# A nanobody against a Chloroflexota nuclear transport factor 2 family protein

The starting design was a 112-residue nanobody, modelled against the strands and adjoining loops of a nuclear transport factor 2 family protein from a Chloroflexota bacterium. All structures and effects on binding here were computed predictions, not measurements.

Target: MAPLEIDPPTAARAFADAYFNLLRRGADGSLVLSRDHWRLEEATRDTFRFSAREEDAPDLEVRLDDVERLVWDRLPRQQVRSQIRFVLVSGDLWTFSGAVDESALPDRAVAP

Starting design: EVQLVESGGGLVQAGGSLRLSCVASGIIISENYMAWYRQPPGNERDWVATIGEEETWYADSVKGRFTVSRDNAKNTLYLQMNSLEPEDTATYYCWDFFNDIWGQGTLVTVSS

Predicted starting complex, target first:
């Protein structure tokens, strides 16, 4: 399945009440792969705020002004999870991987 | 059932080489971010190497000596370890970022 661009309210619903691990890919090719998990706690017009599951991990805040687009990427084949990607205006990519609520996401249109 | 199973660990002399395998079942790993971690005796689990779709990343302590690779036809992740040192002694684990699944580990002992 090809990745699908979604809007912030749709992304908030897709996060549901589940924990996601996070991969950060820098525009310079750097990678930060985290073993910690985050749950979306609050989505406003301006921000997404995530709380960490692990006691010593920091909470996260994403300002939507820093986000160029949001992408839902259903992994092909026998994947049990999918991902919501934040494409940042900086060129950085933040990928949240977890149990995405697919009922909150639009299907791809099929031309007649 | 989703599983990752590591193998190939054992006792090796300093300066030697080993190749670890991580066989995935129940999921297809060809497009996943996959990582190797290691846990030295009495220590925390440390990151070793990551492979993405077409890129690899290594911890400074193993760069130039270890190579992570993937055989998509066999759904298997590898870690080639060369020029082994006693400080490389650890239990090695593979991890699938997208599915958040760990293997059970394989012990590598490097004797001086």
């Amino acid at each position: 399945m090809a990745p699908l661009e979604i809007d912030p309210p749709t992304a908030a619903r897709a996060f549901a009440d589940a924990y996601f691990n996070l991969l950060r890919r820098g525009a310079d090719g750097s990678l930060v792969l985290s073993r910690d998990h985050w749950r979306l706690e609050e989505a406003t017009r301006d921000t997404f705020r995530f709380s960490a599951r692990e006691e010593d991990a920091p909470d996260l805040e994403v300002r939507l002004d820093d986000v160029e687009r949001l992408v839902w990427d259903r992994l092909p084949r026998q994947q049990v999870r999918s991902q919501i990607r934040f494409v940042l205006v900086s060129g950085d990519l933040w990928t949240f991987s977890g149990a995405v609520d697919e009922s909150a996401l639009p299907d791809r249109a099929v031309a007649p | 059932e989703v599983q990752l199973v590591e193998s190939g660990g054992g006792l090796v002399q300093a300066g030697g080489s080993l190749r670890l395998s991580c066989v995935a079942s129940g999921i297809i790993i060809s497009e996943n971010y996959m990582a190797w971690y290691r846990q030295p005796p009495g220590n925390e689990r440390d990151w070793v190497a990551t492979i993405g779709e077409e890129e690899t990343w290594y911890a400074d302590s193993v760069k130039g000596r270890f190579t992570v690779s993937r055989d998509n036809a066999k759904n298997t992740l590898y870690l080639q370890m060369n020029s082994l040192e006693p400080e490389d002694t650890a239990t090695y684990y593979c991890w699938d970022f997208f599915n958040d699944i760990w293997g059970q580990g394989t012990l590598v002992t490097v004797s001086s």

Residues were numbered sequentially along each chain, without an antibody scheme. In the binder's CDR3, Phe97 lay against target Asn21, Leu22, Leu23, Leu33 and Ser97, while binder Tyr33, Thr50, Trp57 and Trp95 also covered this leucine-rich surface. Binder Glu55 formed a salt bridge with target Arg25, CDR1 and CDR3 hydrogen-bonded to the target loop around Gln79, and the framework met target Arg35.

## CDR1 and CDR3 at the target's Gln79 loop

The first variant, p.Ile28Tyr with p.Phe98Tyr, was predicted to bind more tightly than the starting design. Tyr28 kept isoleucine's contact with target Arg77 and added a hydrogen bond to it, while its backbone bond moved from target Gln79 to Gln78. Tyr98 stayed against target Leu75 and Gln83, and its hydroxyl reached target Arg85. Binder Tyr33 and Asn99 gained hydrogen bonds to target Arg25 and Gln78, respectively, and binder Arg45 lost one to target Arg35. The added polar contacts may have helped, though neither change was isolated. Both were carried forward.

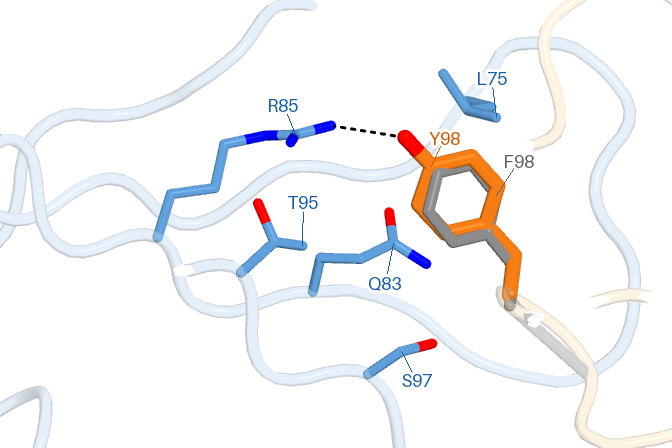
Change p.Phe98Tyr near target Leu75, Gln83 and Arg85, with the old side chain gray, the new one orange and target residues blue. The close-ups each come from a single predicted structure, whose polar contacts are dashed; the discussion ignores those that don't recur across predictions.

Given p.Tyr28Gln and p.Asn99Val, the binder was expected to bind far worse than the best design so far. Tyr28 had engaged target Arg77, and Asn99 had hydrogen-bonded to target Gln78, which valine's side chain cannot do. The variant could not be placed reliably, so a weakened hold on this loop was only an inference.

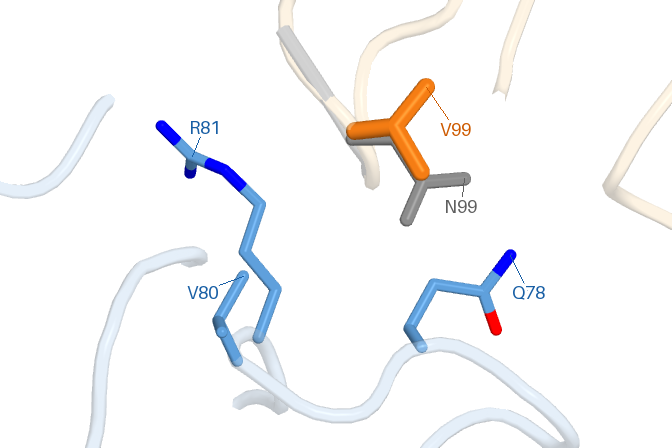
Change p.Asn99Val beside target Gln78, Val80 and Arg81.

## Around target Arg25 and His37

The predicted effect of p.Glu55Trp on affinity was detrimental. Tryptophan rested against target Arg25 where glutamate had formed a salt bridge, and binder Asn99 lost its hydrogen bond to target Gln78. An aromatic ring apparently suited this arginine less well than an opposite charge did.

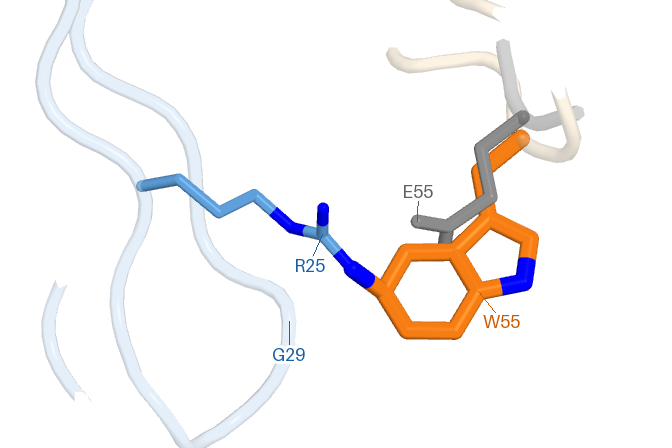
Change p.Glu55Trp near target Arg25 and Gly29.

Together, p.Glu55Ser and p.Asp100Gly made the predicted binding far weaker, and no dependable complex emerged. Glu55 had paired with target Arg25, while Asp100 had paired with target Arg81 and hydrogen-bonded to target His37. Removing both carboxylates probably cost these interactions, and glycine may also have loosened CDR3.

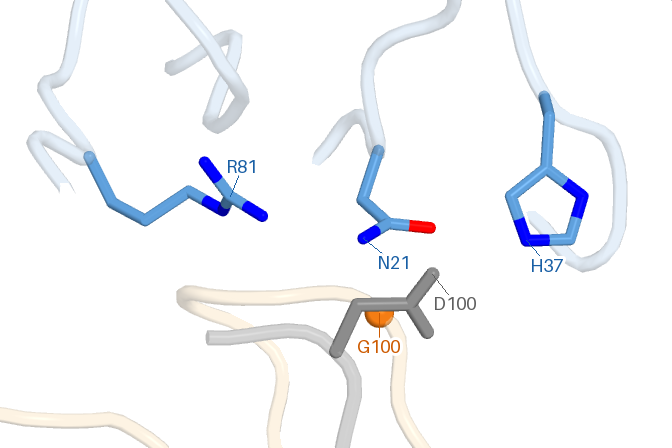
Change p.Asp100Gly among target Asn21, His37 and Arg81.

## The target's leucine patch and flanking loop

With p.Tyr28Gln and p.Trp57Phe, the binder was expected to bind much worse. Trp57 had covered target Arg25 and Leu31 and hydrogen-bonded to the backbone of target Gly29. Phenylalanine lacks that donor, and glutamine lacks the ring that had met target Arg77. Either loss could have mattered, but the variant's position was too uncertain to tell.

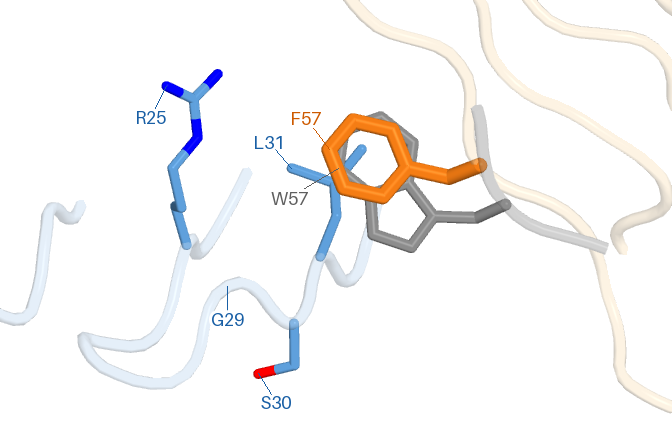
Change p.Trp57Phe beside target Arg25, Gly29 and Leu31.

The computed effect of p.Glu31Phe with p.Ala35Trp was strongly detrimental. The original residues had only grazed target Leu75 and Leu33, respectively, so lost contacts explained little. The larger rings may have crowded the interface or the nanobody itself, although there was no trustworthy structure to confirm this.

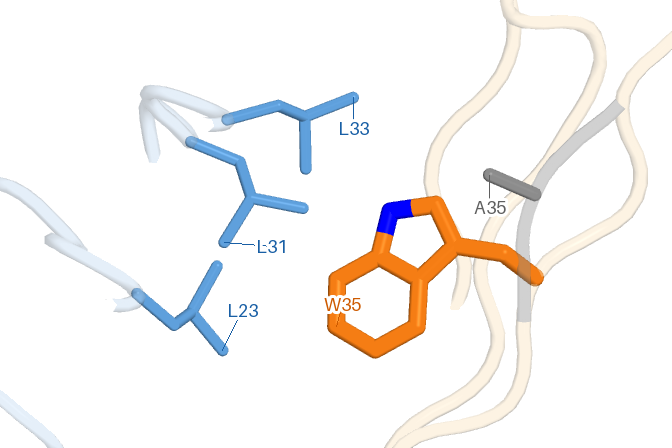
Change p.Ala35Trp near target Leu23, Leu31 and Leu33.

Combining p.Tyr28Arg and p.Thr50Asp was predicted to make the binder far less potent, and left its placement unresolved. Tyr28 had lain against target Arg77, where arginine would bring like charges together. Thr50 had touched target Leu31 and Leu33, a greasy setting that would plausibly disfavor a carboxylate.

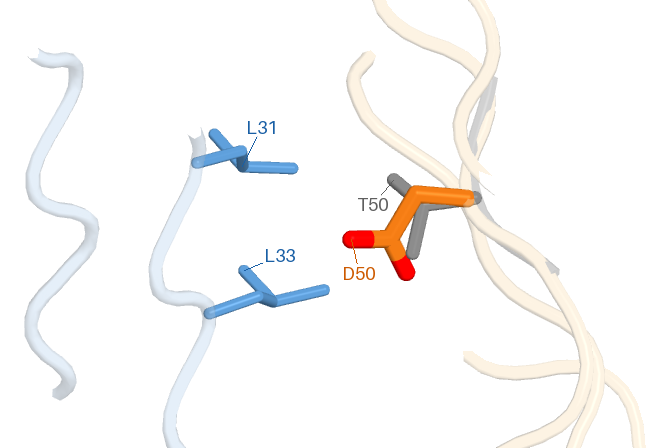
Change p.Thr50Asp by target Leu31 and Leu33, with the variant superimposed on the earlier design's pose.

## Polar contacts at target Gln78 and Arg25

A binder carrying p.Asn32Lys and p.Glu55Gln was expected to bind far more weakly. Asn32 had hydrogen-bonded to target Gln78, and Glu55 had balanced target Arg25. No convincing arrangement was found, perhaps because the more positive binder fitted this arginine-rich site poorly.

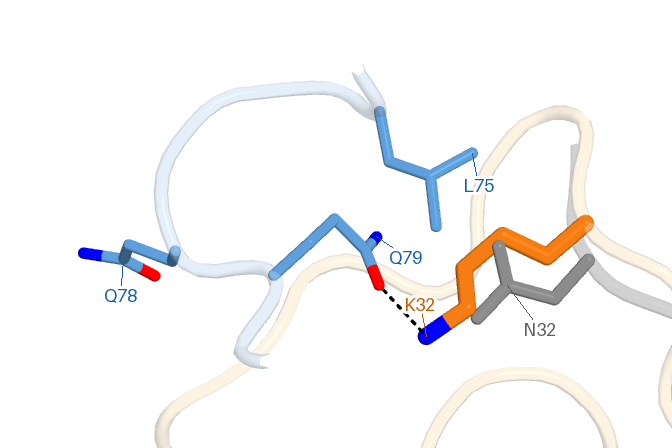
Change p.Asn32Lys near target Leu75, Gln78 and Gln79.

For p.Asn32Asp with p.Asn99Tyr, the modelled effect on affinity was unfavorable. Both asparagines had hydrogen-bonded to target Gln78. Asp32 made no lasting contact, while Tyr99 leaned on target Arg77 and Arg81 and kept the backbone bond to the latter. Binder Phe97 gained contacts, but binder Tyr28, Tyr33 and Trp95 lost some. The new packing seemingly did not repay the lost hydrogen bonds.

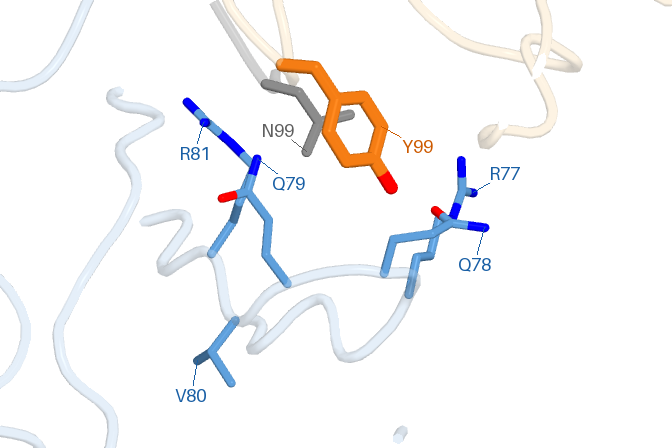
Change p.Asn99Tyr along the target loop from Arg77 to Arg81.

On its own, p.Gly52Tyr rendered the binder more potent in the prediction. Glycine had made no consistent contact, and tyrosine only brushed target Arg25. Farther away, binder Glu31 and Glu44 gained salt bridges to target Arg77 and Arg35, respectively, while binder Asn99 lost its bond to target Gln78. The ring's own contact hardly explained the benefit, which may have been indirect. This variant became the best design so far.

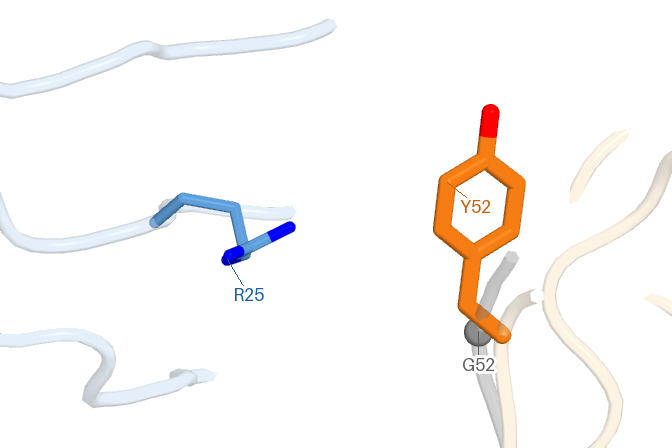
Change p.Gly52Tyr next to target Arg25.

## The CDR1 edge and the central interface

Given p.Gly26Thr and p.Trp57Leu, that design was expected to bind far worse, with no settled orientation. Gly26 had only skirted target Gln78 and Gln79, though threonine could have restricted its backbone. Leucine offered neither tryptophan's broad face over target Arg25 and Leu31 nor its hydrogen bond to target Gly29.

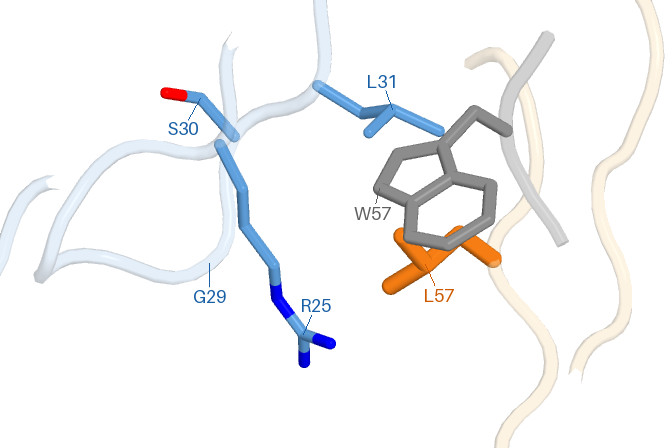
Change p.Trp57Leu near target Arg25, Gly29 and Leu31.

The predicted effect of p.Ile27Leu with p.Asp100Pro was severely detrimental. Ile27 had made marginal contact with target Gln78, whereas Asp100 had touched target Asn21 and hydrogen-bonded to target His37. Proline would remove that polar side chain and might distort CDR3, but the complex was too uncertain to inspect.

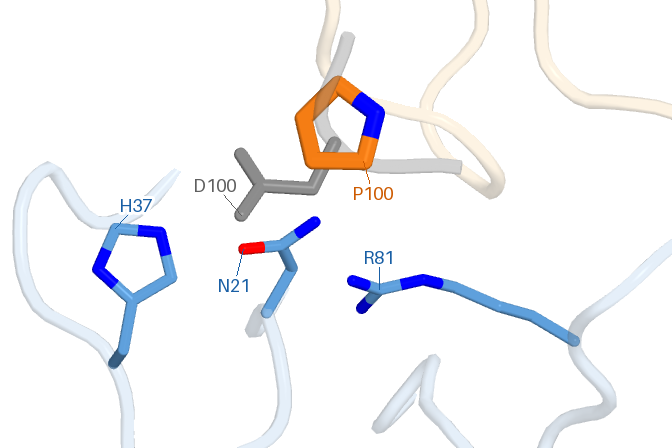
Change p.Asp100Pro beside target Asn21, His37 and Arg81.

The pair p.Thr50Ile and p.Asp100Phe greatly reduced computed potency and gave no credible binding geometry. Isoleucine looked chemically compatible with target Leu31 and Leu33, but may have been too large for threonine's place. Phenylalanine could not reproduce aspartate's hydrogen bond to target His37.

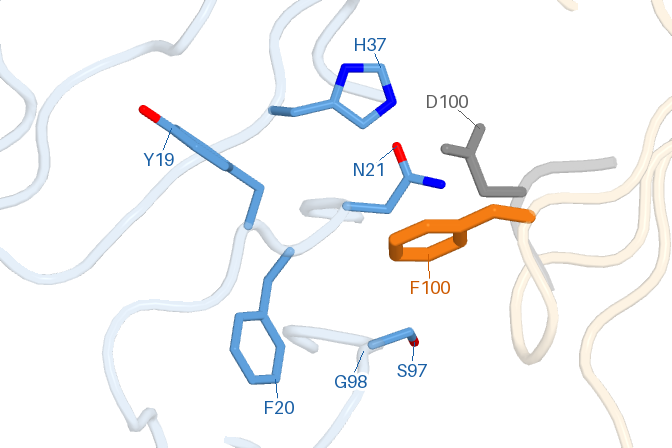
Change p.Asp100Phe near target Tyr19, Asn21 and His37.

With p.Gly26Asn and p.Tyr33Ile, binding was expected to be much poorer, and the binder could not be positioned with confidence. Gly26 had been peripheral, but Tyr33 had rested on target Leu23 and Arg25 and hydrogen-bonded to the arginine. Isoleucine presumably could not serve both the nonpolar and the polar partner.

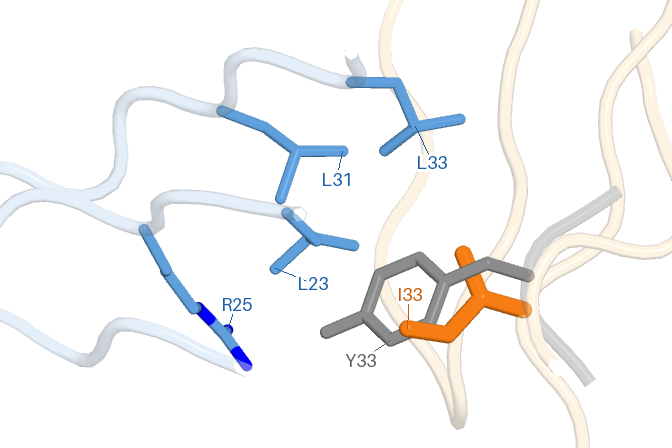
Change p.Tyr33Ile among target Leu23, Arg25, Leu31 and Leu33.

The modelled effect of p.Thr50Val with p.Trp57Leu was a large loss of affinity, without a well-defined complex. Valine roughly preserved threonine's shape beside target Leu31 and Leu33. That cast suspicion on losing tryptophan's contacts with target Arg25, Gly29 and Leu31, although the changes were not separated.

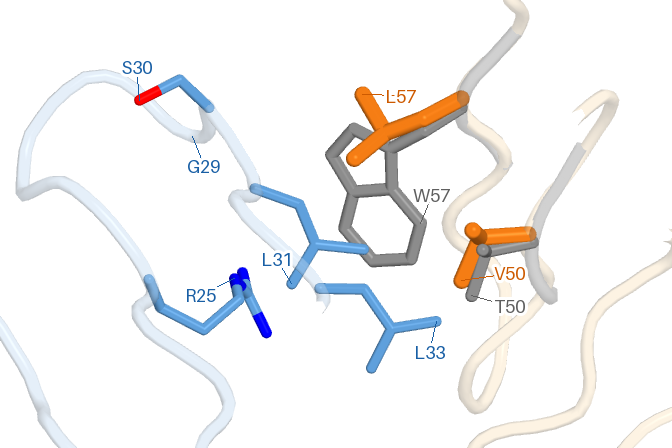
Changes p.Trp57Leu and p.Thr50Val near target Arg25, Leu31 and Leu33, with the variant superimposed on the earlier design's pose.

## The target segment from Leu75 to Gln83

Introducing p.Tyr28Ile and p.Tyr98Asn was predicted to strengthen binding relative to the best design so far. Tyr28 had lain on target Arg77, whereas the restored isoleucine lay on target Gln78 and made backbone hydrogen bonds to it and to target Gln79. Asn98 gave up the ring's contacts with target Leu75 and Gln83 but kept the backbone bond to target Ser97. Binder Asn32 and Asn99 regained bonds to target Gln79, while binder Glu31 and Glu44 lost their salt bridges and binder Arg45 approached the like-charged target Arg35. A closer fit to the loop may have outweighed those costs. Both changes were kept.

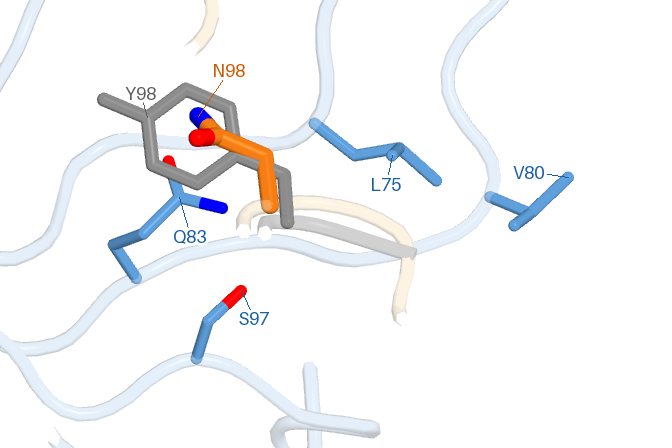
Change p.Tyr98Asn near target Leu75, Val80, Gln83 and Ser97.

## The whole interface

This last variant was the best overall, with far better predicted binding than the start. Its net changes were p.Gly52Tyr and p.Phe98Asn.

Final design: EVQLVESGGGLVQAGGSLRLSCVASGIIISENYMAWYRQPPGNERDWVATIYEEETWYADSVKGRFTVSRDNAKNTLYLQMNSLEPEDTATYYCWDFNNDIWGQGTLVTVSS

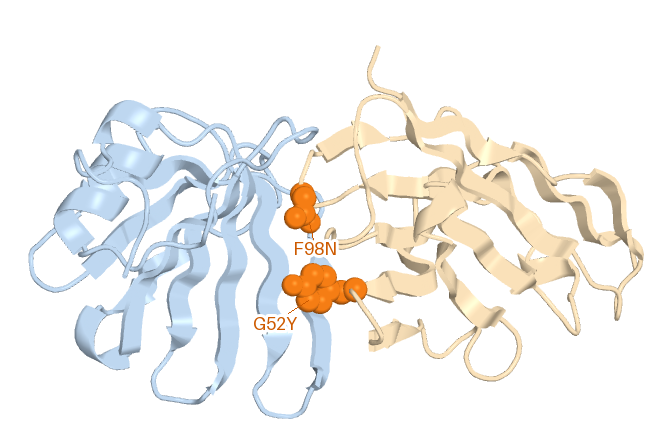
The final complex, with the target pale blue, the binder pale orange and the changed side chains, Tyr52 and Asn98, as orange spheres.

The predictions favored aromatic cover of the target's leucine patch by binder Tyr33, Trp57, Trp95 and Phe97, the last two never having been varied. Around it they favored acidic Glu55 facing target Arg25, acidic Asp100 facing target His37 and Arg81, and the small amides Asn32 and Asn99 bonding to the target's glutamine-bearing loop. Tyrosine was preferred to glycine at binder position 52. Binder positions 28 and 98 did not need rings, and kept backbone hydrogen bonds in every improved design.

The predictions argued against removing those acids or amides, shrinking binder Tyr33 or Trp57, replacing binder Thr50, and adding positive charge near the target's arginines. Only the loss of Glu55 was examined alone, so the other cautions rested on paired changes.